Biochemist: The target is a winged helix DNA-binding protein from Veillonella: MEKSSLASILQRKKNKNLTLAHRQLWGMIDLVYKDFYDKESKIYDAGNVTREEFSIIKHVYKTRHVVNYTEIKALLNNKHLSHVGWVIKNLEKKGLVTTVKHWSDQRSRDVMLTKKGIRTYERISSTHKDY

Our starting template is an 80-residue minibinder: DDDVEEVIEMVRANIERIRFSSFKETIRSLKELYEILEELLEMLERRRKENDEDDEELEEAIEDIKEMLKFLKDLLERFD

Backbone model:
Amino acid sequence: MEKSSLASILQRKKNKNLTLAHRQLWGMIDLVYKDFYDKESKIYDAGNVTREEFSIIKHVYKTRHVVNYTEIKALLNNKHLSHVGWVIKNLEKKGLVTTVKHWSDQRSRDVMLTKKGIRTYERISSTHKDY
Amino acid sequence: DDDVEEVIEMVRANIERIRFSSFKETIRSLKELYEILEELLEMLERRRKENDEDDEELEEAIEDIKEMLKFLKDLLERFD
């Protein structure tokens, strides 16, 4: 049974076993990711938002202005605009955003946070703050 | 060196702590893990400077630790 440690790698001066401890470290990081993902999902559920919805409200919050659908499409990994529209409609139904036509380009629509949207982001983002 | 082995053991202990902790404690432990991996990166970069030969496995490990740090930073910034 071989120990999965960096010391083991470094004792083998040509670093021939570096790949093994290296893969074991990745396995450990993967466990961290899975644990974080589960905890993150509970936070989203408690905040009454999906992961995609949180990503959108966070992005709009951080820009402090309006964000168009093209930017949101890129944020959502270039998913189809019909999906983007559906997610934004759900956010509107929850009272977290409003949409407006762009004043200079009528084919474009902009998304803004409501007061409830701002408060929702701030509440969710503060769940981890230390004292 | 014993320092490197200690770093790996600190990583393992940190990960086990995360599994049973609250989200606030998880964020604190992730910050600690980030710092641990930064120290590991410095150790590996120091060993690279001490080696006379090209070492593709050491270079790959260095790049992978850098990628792990980027990954952890993304998690830490998820709710900033």
């Amino acid at each position: 049974m071989e120990k999965s440690s960096l010391a083991s790698i470094l004792q083998r001066k040509k670093n021939k076993n570096l790949t093994l401890a290296h893969r074991q470290l990745w396995g450990m990081i993967d466990l961290v990711y899975k644990d974080f993902y589960d905890k993150e999902s509970k936070i989203y559920d408690a905040g009454n938002v999906t992961r995609e919805e949180f990503s959108i409200i966070k992005h709009v919050y951080k820009t402090r202005h309006v964000v168009n659908y093209t930017e949101i499409k890129a944020l959502l990994n270039n998913k189809h605009l019909s999906h983007v529209g559906w997610v934004i409609k759900n956010l509107e139904k929850k009272g977290l955003v409003t949409t407006v036509k762009h004043w200079s380009d009528q084919r474009s629509r902009d998304v803004m946070l409501t007061k409830k949207g701002i408060r929702t982001y701030e509440r969710i983002s503060s769940t981890h703050k230390d004292y | 060196d014993d320092d490197v082995e200690e770093v790996i053991e600190m990583v393992r202990a940190n990960i086990e702590r995360i599994r049973f902790s609250s989200f606030k404690e998880t964020i604190r432990s992730l910050k600690e893990l980030y710092e641990i991996l930064e120290e590991l990166l410095e150790m590996l970069e120091r060993r690279r400077k001490e080696n006379d030969e090209d070492d593709e496995e050491l270079e790959e490990a260095i790049e992978d630790i850098k990628e792990m740090l980027k990954f952890l930073k993304d998690l830490l910034e998820r709710f900033d």

Where do they meet?

Structural biologist: The binder's three helices cover a largely hydrophobic stretch from target His22 to Tyr44, with target Lys39, Glu40 and Lys58 offering polar contacts. All structures and binding effects here are computed predictions, not measurements.

Biochemist: Does the binder variant V11W/S22W/L58P bind more tightly than the template?

Structural biologist: No, predicted binding is essentially unchanged. Binder Trp11 keeps valine's contacts with target Leu25 and Met28 and adds Ile29, while binder Trp22 reaches target Tyr131. However, Pro58 in the binder makes no steady contact, the pose shifts, and packing lost elsewhere may offset the gains.

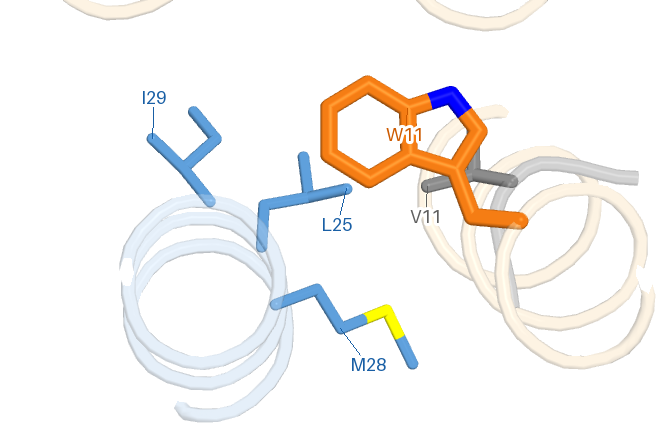
V11W beside target Leu25, Met28 and Ile29, with the old binder superimposed on the new pose (old side chain gray, new orange, target residues blue). These views use one predicted model apiece and draw its polar contacts as dashes; the text counts only contacts that most of the models share.

Biochemist: How would you describe the impact of D55N/E60A/R78H?

Structural biologist: Strongly negative, the prediction says, with no reliable placement of the binder. In the template, Asp55 hydrogen-bonds to target Asn15, Glu60 rests against target His22, and Arg78 forms a salt bridge with target Glu40. Disturbing any of these could be responsible.

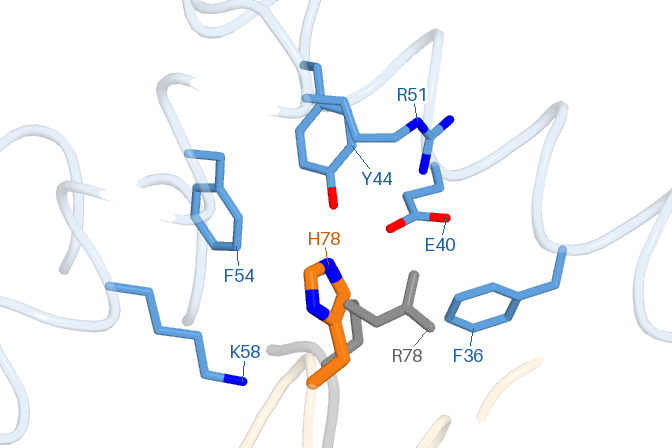
R78H, overlaid on the template's pose, near target Phe36, Glu40, Arg51 and Lys58.

Biochemist: Does R19Y/D55Y/E77I lose or gain affinity?

Structural biologist: It loses much of its predicted affinity. Binder Arg19 only grazes target Asp35, while binder Asp55 and the Glu77 backbone make hydrogen bonds. Three charges give way to bulky, uncharged groups, but without a trustworthy pose the cause stays open.

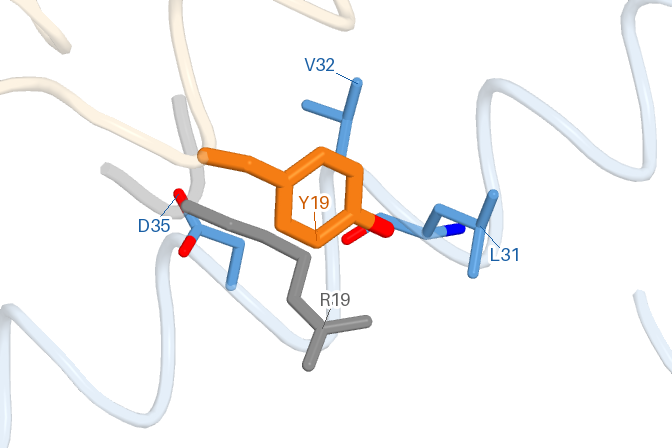
R19Y near target Leu31, Val32 and Asp35.

Biochemist: In the model, does V11E/E60D/L72F tighten or loosen the complex?

Structural biologist: It loosens the modelled complex greatly, leaving no convincing arrangement. Binder Val11 lies against target Leu25 and Met28, plausibly a poor home for a carboxylate, though the other substitutions may contribute.

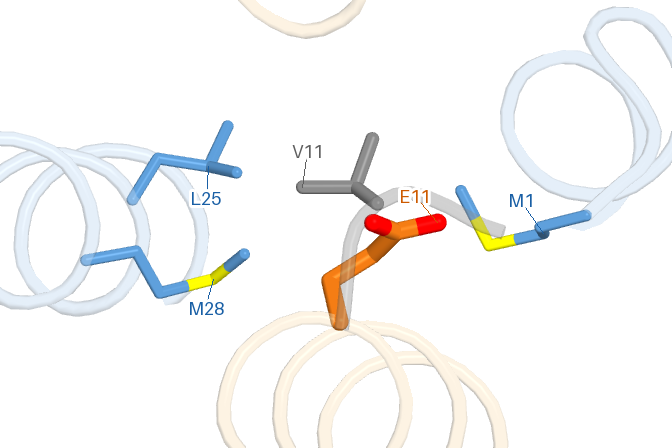
V11E near target Met1, Leu25 and Met28.

Biochemist: Is E57R neutral as far as binding goes?

Structural biologist: Yes, it is predicted to be neutral. Glutamate and arginine both merely brush the target loop around Leu18 and Thr19, which probably explains why reversing the charge matters so little.

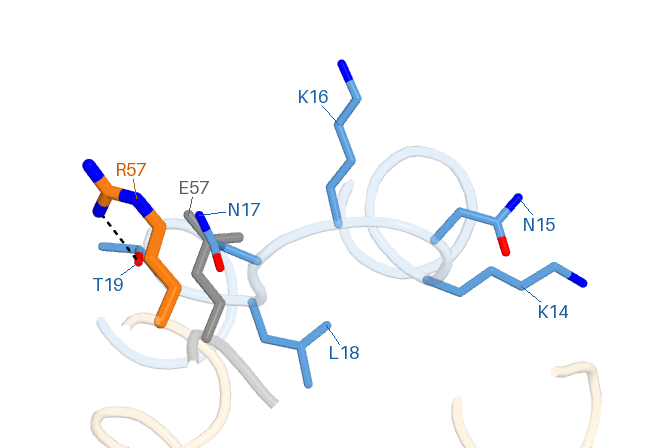
E57R beside target residues Lys14 through Thr19.

Biochemist: Should F23H/L40M/E60Q go into affinity maturation?

Structural biologist: No; it is expected to undermine binding severely, and its docking is uncertain. Binder Phe23 nestles among target Phe36, Lys39, Ile43 and His128. The more polar histidine may suit that pocket badly, but its effect isn't isolated.

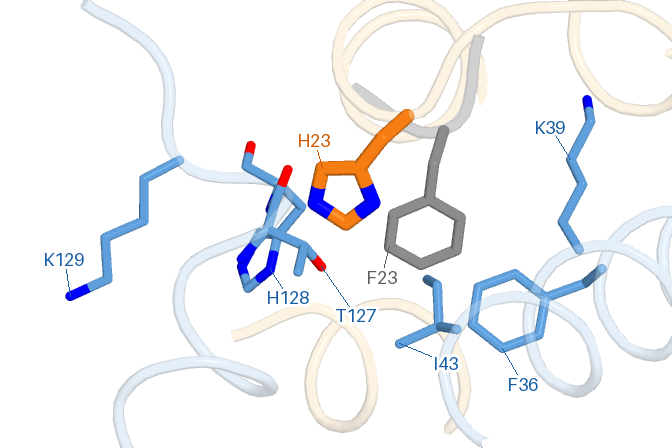
F23H, overlaid on the template's pose, among target Phe36, Lys39, Ile43 and His128.

Biochemist: Does L30R bind more tightly than the template?

Structural biologist: No; predicted binding is far weaker, with no dependable pose. Binder Leu30 sits against target Phe36, so arginine probably forces a charge into a hydrophobic contact.

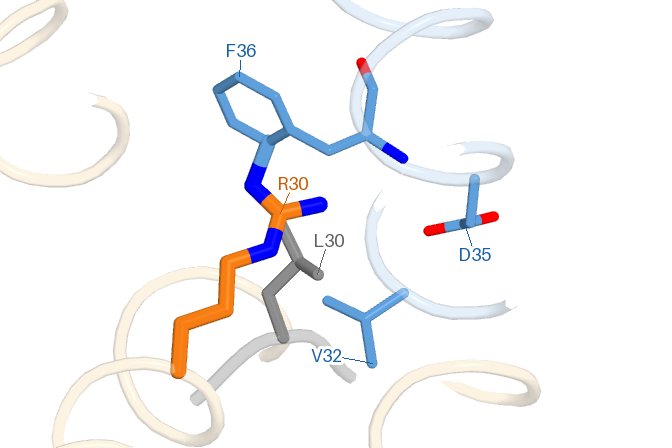
L30R near target Val32, Asp35 and Phe36.

Biochemist: What is the impact of V4L/E57V/E77S?

Structural biologist: Negligible, by the prediction. Binder Leu4 and Val57 both gain packing against target Leu18, to no evident benefit. Binder Ser77 retains the hydrogen bond to target Lys58, which uses the backbone rather than the side chain.

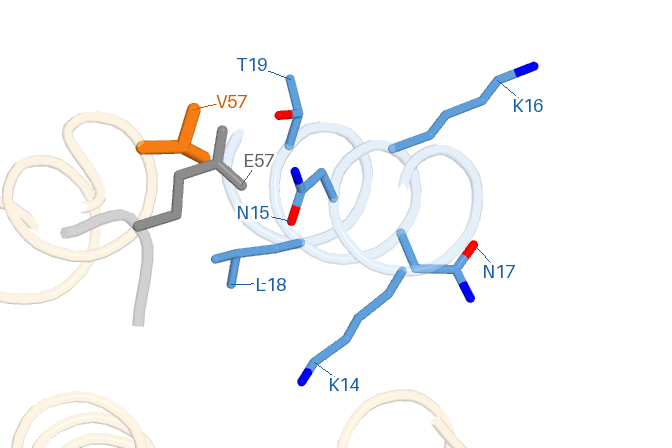
E57V beside target residues Lys14 through Thr19.

Biochemist: Does T26V lose or gain affinity?

Structural biologist: Computed affinity falls sharply, and the binder's position becomes unclear. Binder Thr26 hydrogen-bonds to target Lys39. Valine is similar in size but lacks the hydroxyl, suggesting that this bond matters.

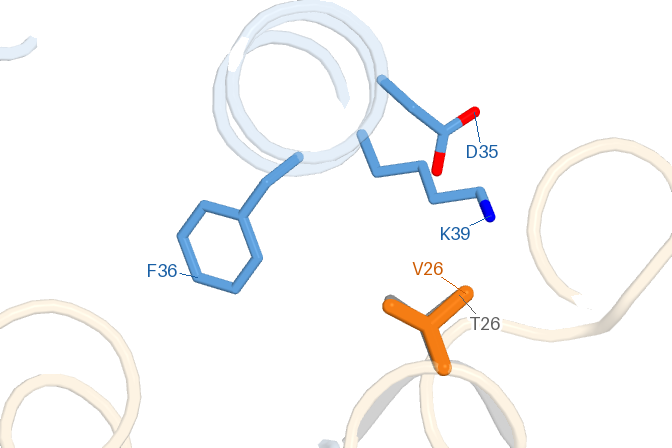
T26V, overlaid on the template's pose, near target Asp35, Phe36 and Lys39.

Biochemist: Does I15S/L37V/F79L tighten or loosen the complex?

Structural biologist: It loosens the modelled complex, and the pose shifts. Binder Phe79 contacts target Phe36, Glu40, Ile43, Tyr44, Phe54 and Ile124; leucine keeps only Phe36. Binder Ser15 loses target Val32, while binder Val37 still reaches target Leu25. The underfilled pocket is a plausible but unproven cause.

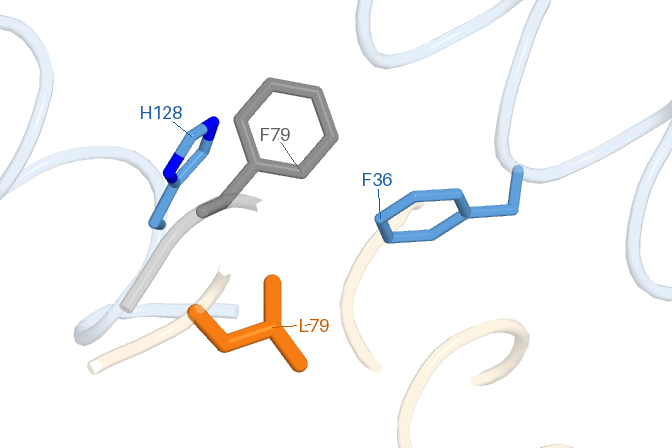
F79L near target Phe36 and His128, with the old binder superimposed on the new pose.

Biochemist: Is F23I/E57Q/E60D a neutral change?

Structural biologist: No, it is predicted to be highly detrimental, and no clear pose emerges. Again binder Phe23 loses its ring beside target Phe36, but both such variants also alter binder Glu60, so the two positions can't be disentangled.

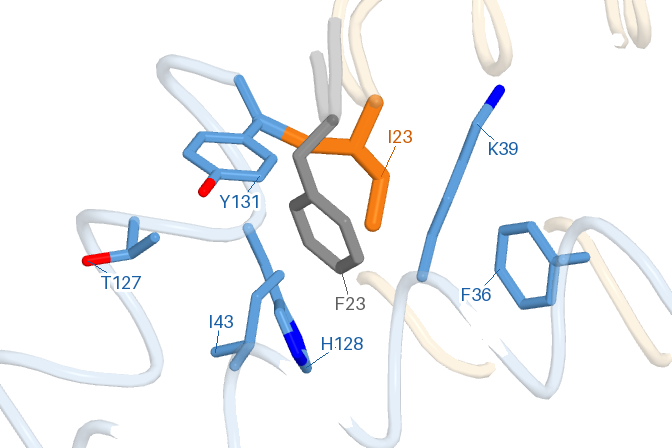
F23I among target Phe36, Lys39, Ile43 and His128.

Biochemist: Should I15N go into affinity maturation?

Structural biologist: Yes; it boosts predicted binding and becomes the template. Binder Ile15 leans on target Met28 and Val32, whereas asparagine hydrogen-bonds to the Met28 backbone. That bond, absent with the earlier serine, may help position the helix. Binder Ser21 and Phe23 also gain hydrogen bonds, to target Lys39 and Tyr131 respectively.

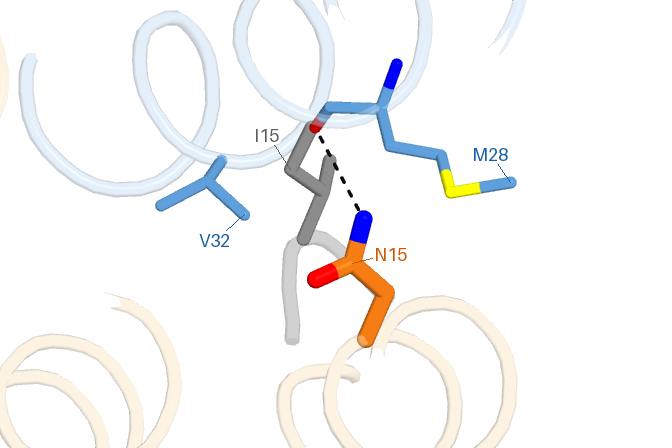
I15N beside target Met28 and Val32.

Biochemist: Does adding E45K/A61F/F71I give tighter binding than this new template?

Structural biologist: Yes, predicted binding is tighter, and all three join the template. Binder Phe61 covers target His22 and Leu25, where alanine hardly reaches. Binder Ile71 keeps target Tyr33 and trades Leu6 and Ile29 for Trp26. Binder position 45 has no steady contact either way. Better packing may explain the gain, but no single substitution can claim it.

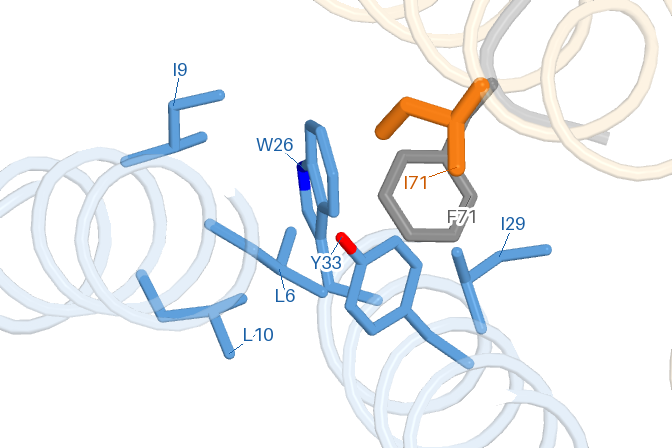
F71I near target Leu6, Trp26, Ile29 and Tyr33.

Biochemist: How does L72V/L75Y/R78N affect binding?

Structural biologist: Very negatively in the prediction, which yields no credible pose. Binder Leu75 fits against target Tyr33 and Phe36, where tyrosine may be too large, and asparagine cannot reproduce binder Arg78's salt bridges to target Glu2 and Glu40. Either could contribute.

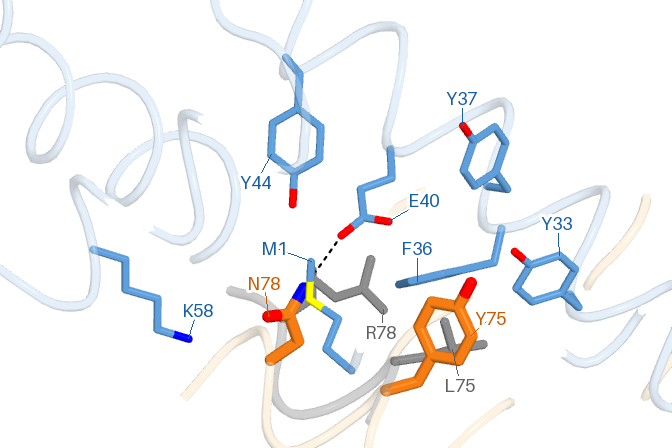
R78N and L75Y near target Tyr33, Phe36, Glu40 and Lys58.

Biochemist: Does F79N lose or gain affinity?

Structural biologist: It loses a great deal of predicted affinity. Binder Asn79 hydrogen-bonds to target Glu40 and, through its backbone, His128, but the ring's packing against target Phe36, Ile43, Tyr44 and Phe54 disappears. Polar bonds apparently cannot replace filling this pocket.

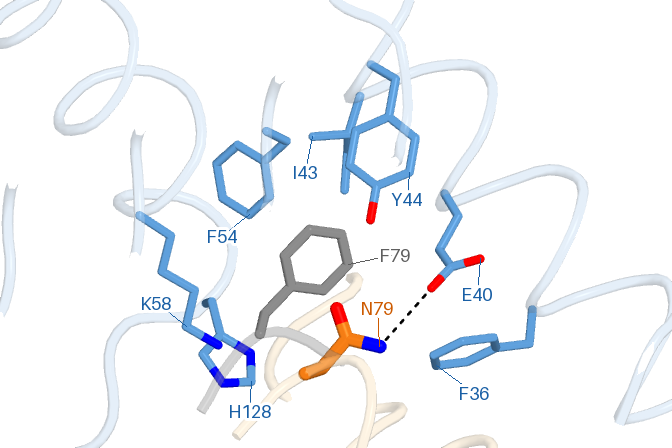
F79N among target Phe36, Glu40, Ile43, Tyr44, Phe54 and His128.

Biochemist: Does L33E/E67F/L75V tighten or loosen the complex?

Structural biologist: The modelled complex is far looser, with its geometry unresolved. Binder Leu33, Glu67 and Leu75 touch target Val32, Trp26 and Phe36, respectively. Burying a charge at the first or shrinking the last could each hurt.

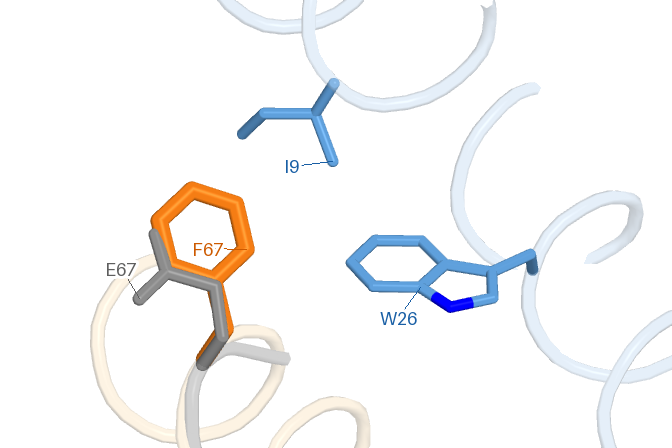
E67F, overlaid on the template's pose, near target Ile9 and Trp26.

Biochemist: Is D64L neutral?

Structural biologist: No, it is detrimental to predicted binding. Leucine still touches target His22 and Trp26, but loses aspartate's hydrogen bonds to both and its salt bridge to target Lys13. This spot seems to reward polar pairing beyond simple contact.

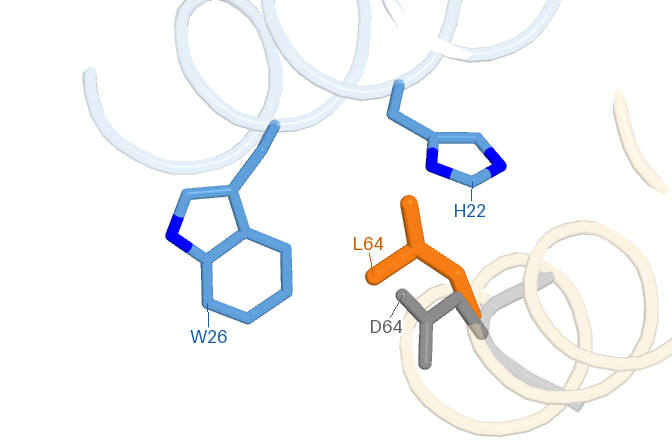
D64L beside target His22 and Trp26, with the old binder superimposed on the new pose.

Biochemist: Should D80E go into affinity maturation?

Structural biologist: It's optional; predicted binding is about the same, so the template keeps Asp80. Glutamate swaps a salt bridge with target Lys58 for one with Lys129 and retains the backbone bond to target Lys62, apparently an even trade.

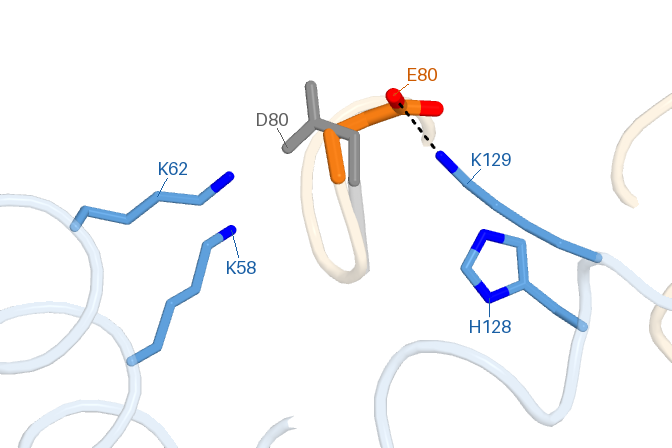
D80E near target Lys58, Lys62, His128 and Lys129.

Biochemist: Does I27Y/E77S/D80E bind more tightly than the template?

Structural biologist: No; computed binding is weaker. Binder Tyr27 loses isoleucine's faint contacts, positions 77 and 80 lose their bonds to target Lys58, and binder Phe79 parts from target Glu40 and Ile43. Since E77S and D80E each appear in neutral variants, I27Y is suspect, though the combination could be responsible.

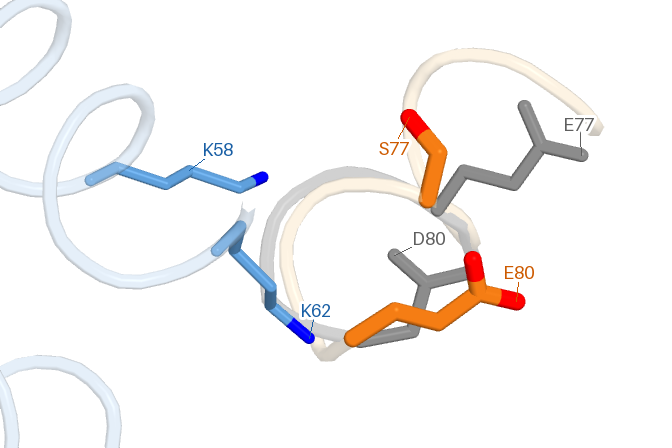
D80E and E77S near target Lys58 and Lys62.

Biochemist: Which design comes out best overall?

Structural biologist: The one carrying I15N/E45K/A61F/F71I, predicted to bind far better than the start: DDDVEEVIEMVRANNERIRFSSFKETIRSLKELYEILEELLEMLKRRRKENDEDDEELEEFIEDIKEMLKILKDLLERFD

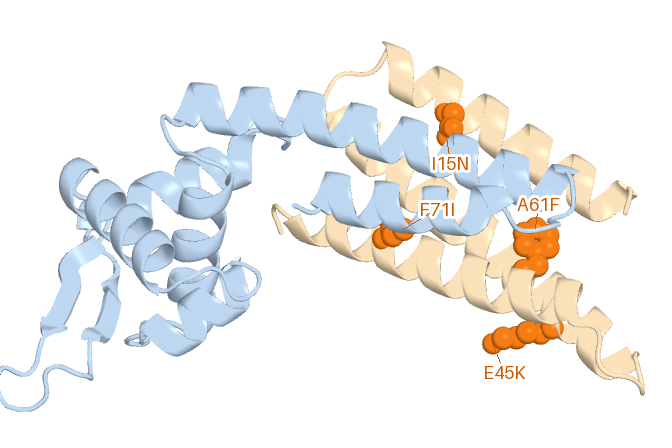
The final complex, with the target pale blue, the binder pale orange and side chains differing from the start as orange spheres.

Biochemist: So what does this target want from a binder?

Structural biologist: The predictions favor hydrophobic cover around target Phe36, most clearly from binder Phe79 and Leu30, and probably Phe23 and Leu75. Along target Leu25 to Tyr33, they favor nonpolar side chains such as binder Val11, Leu33 and Met68, with Phe61 and Ile71 supported only as part of a combination.

They also favor well-placed polar groups on the binder: the Asn15 amide at the target Met28 backbone, the Thr26 hydroxyl at target Lys39, the Asp64 carboxylate at target Lys13, His22 and Trp26, and possibly Arg78 at target Glu40. Binder position 57 is tolerant, and position 80 accepts either acid. Avoid putting charges into the hydrophobic patches, removing the ring at binder position 79, or replacing binder Thr26 or Asp64 with nonpolar residues.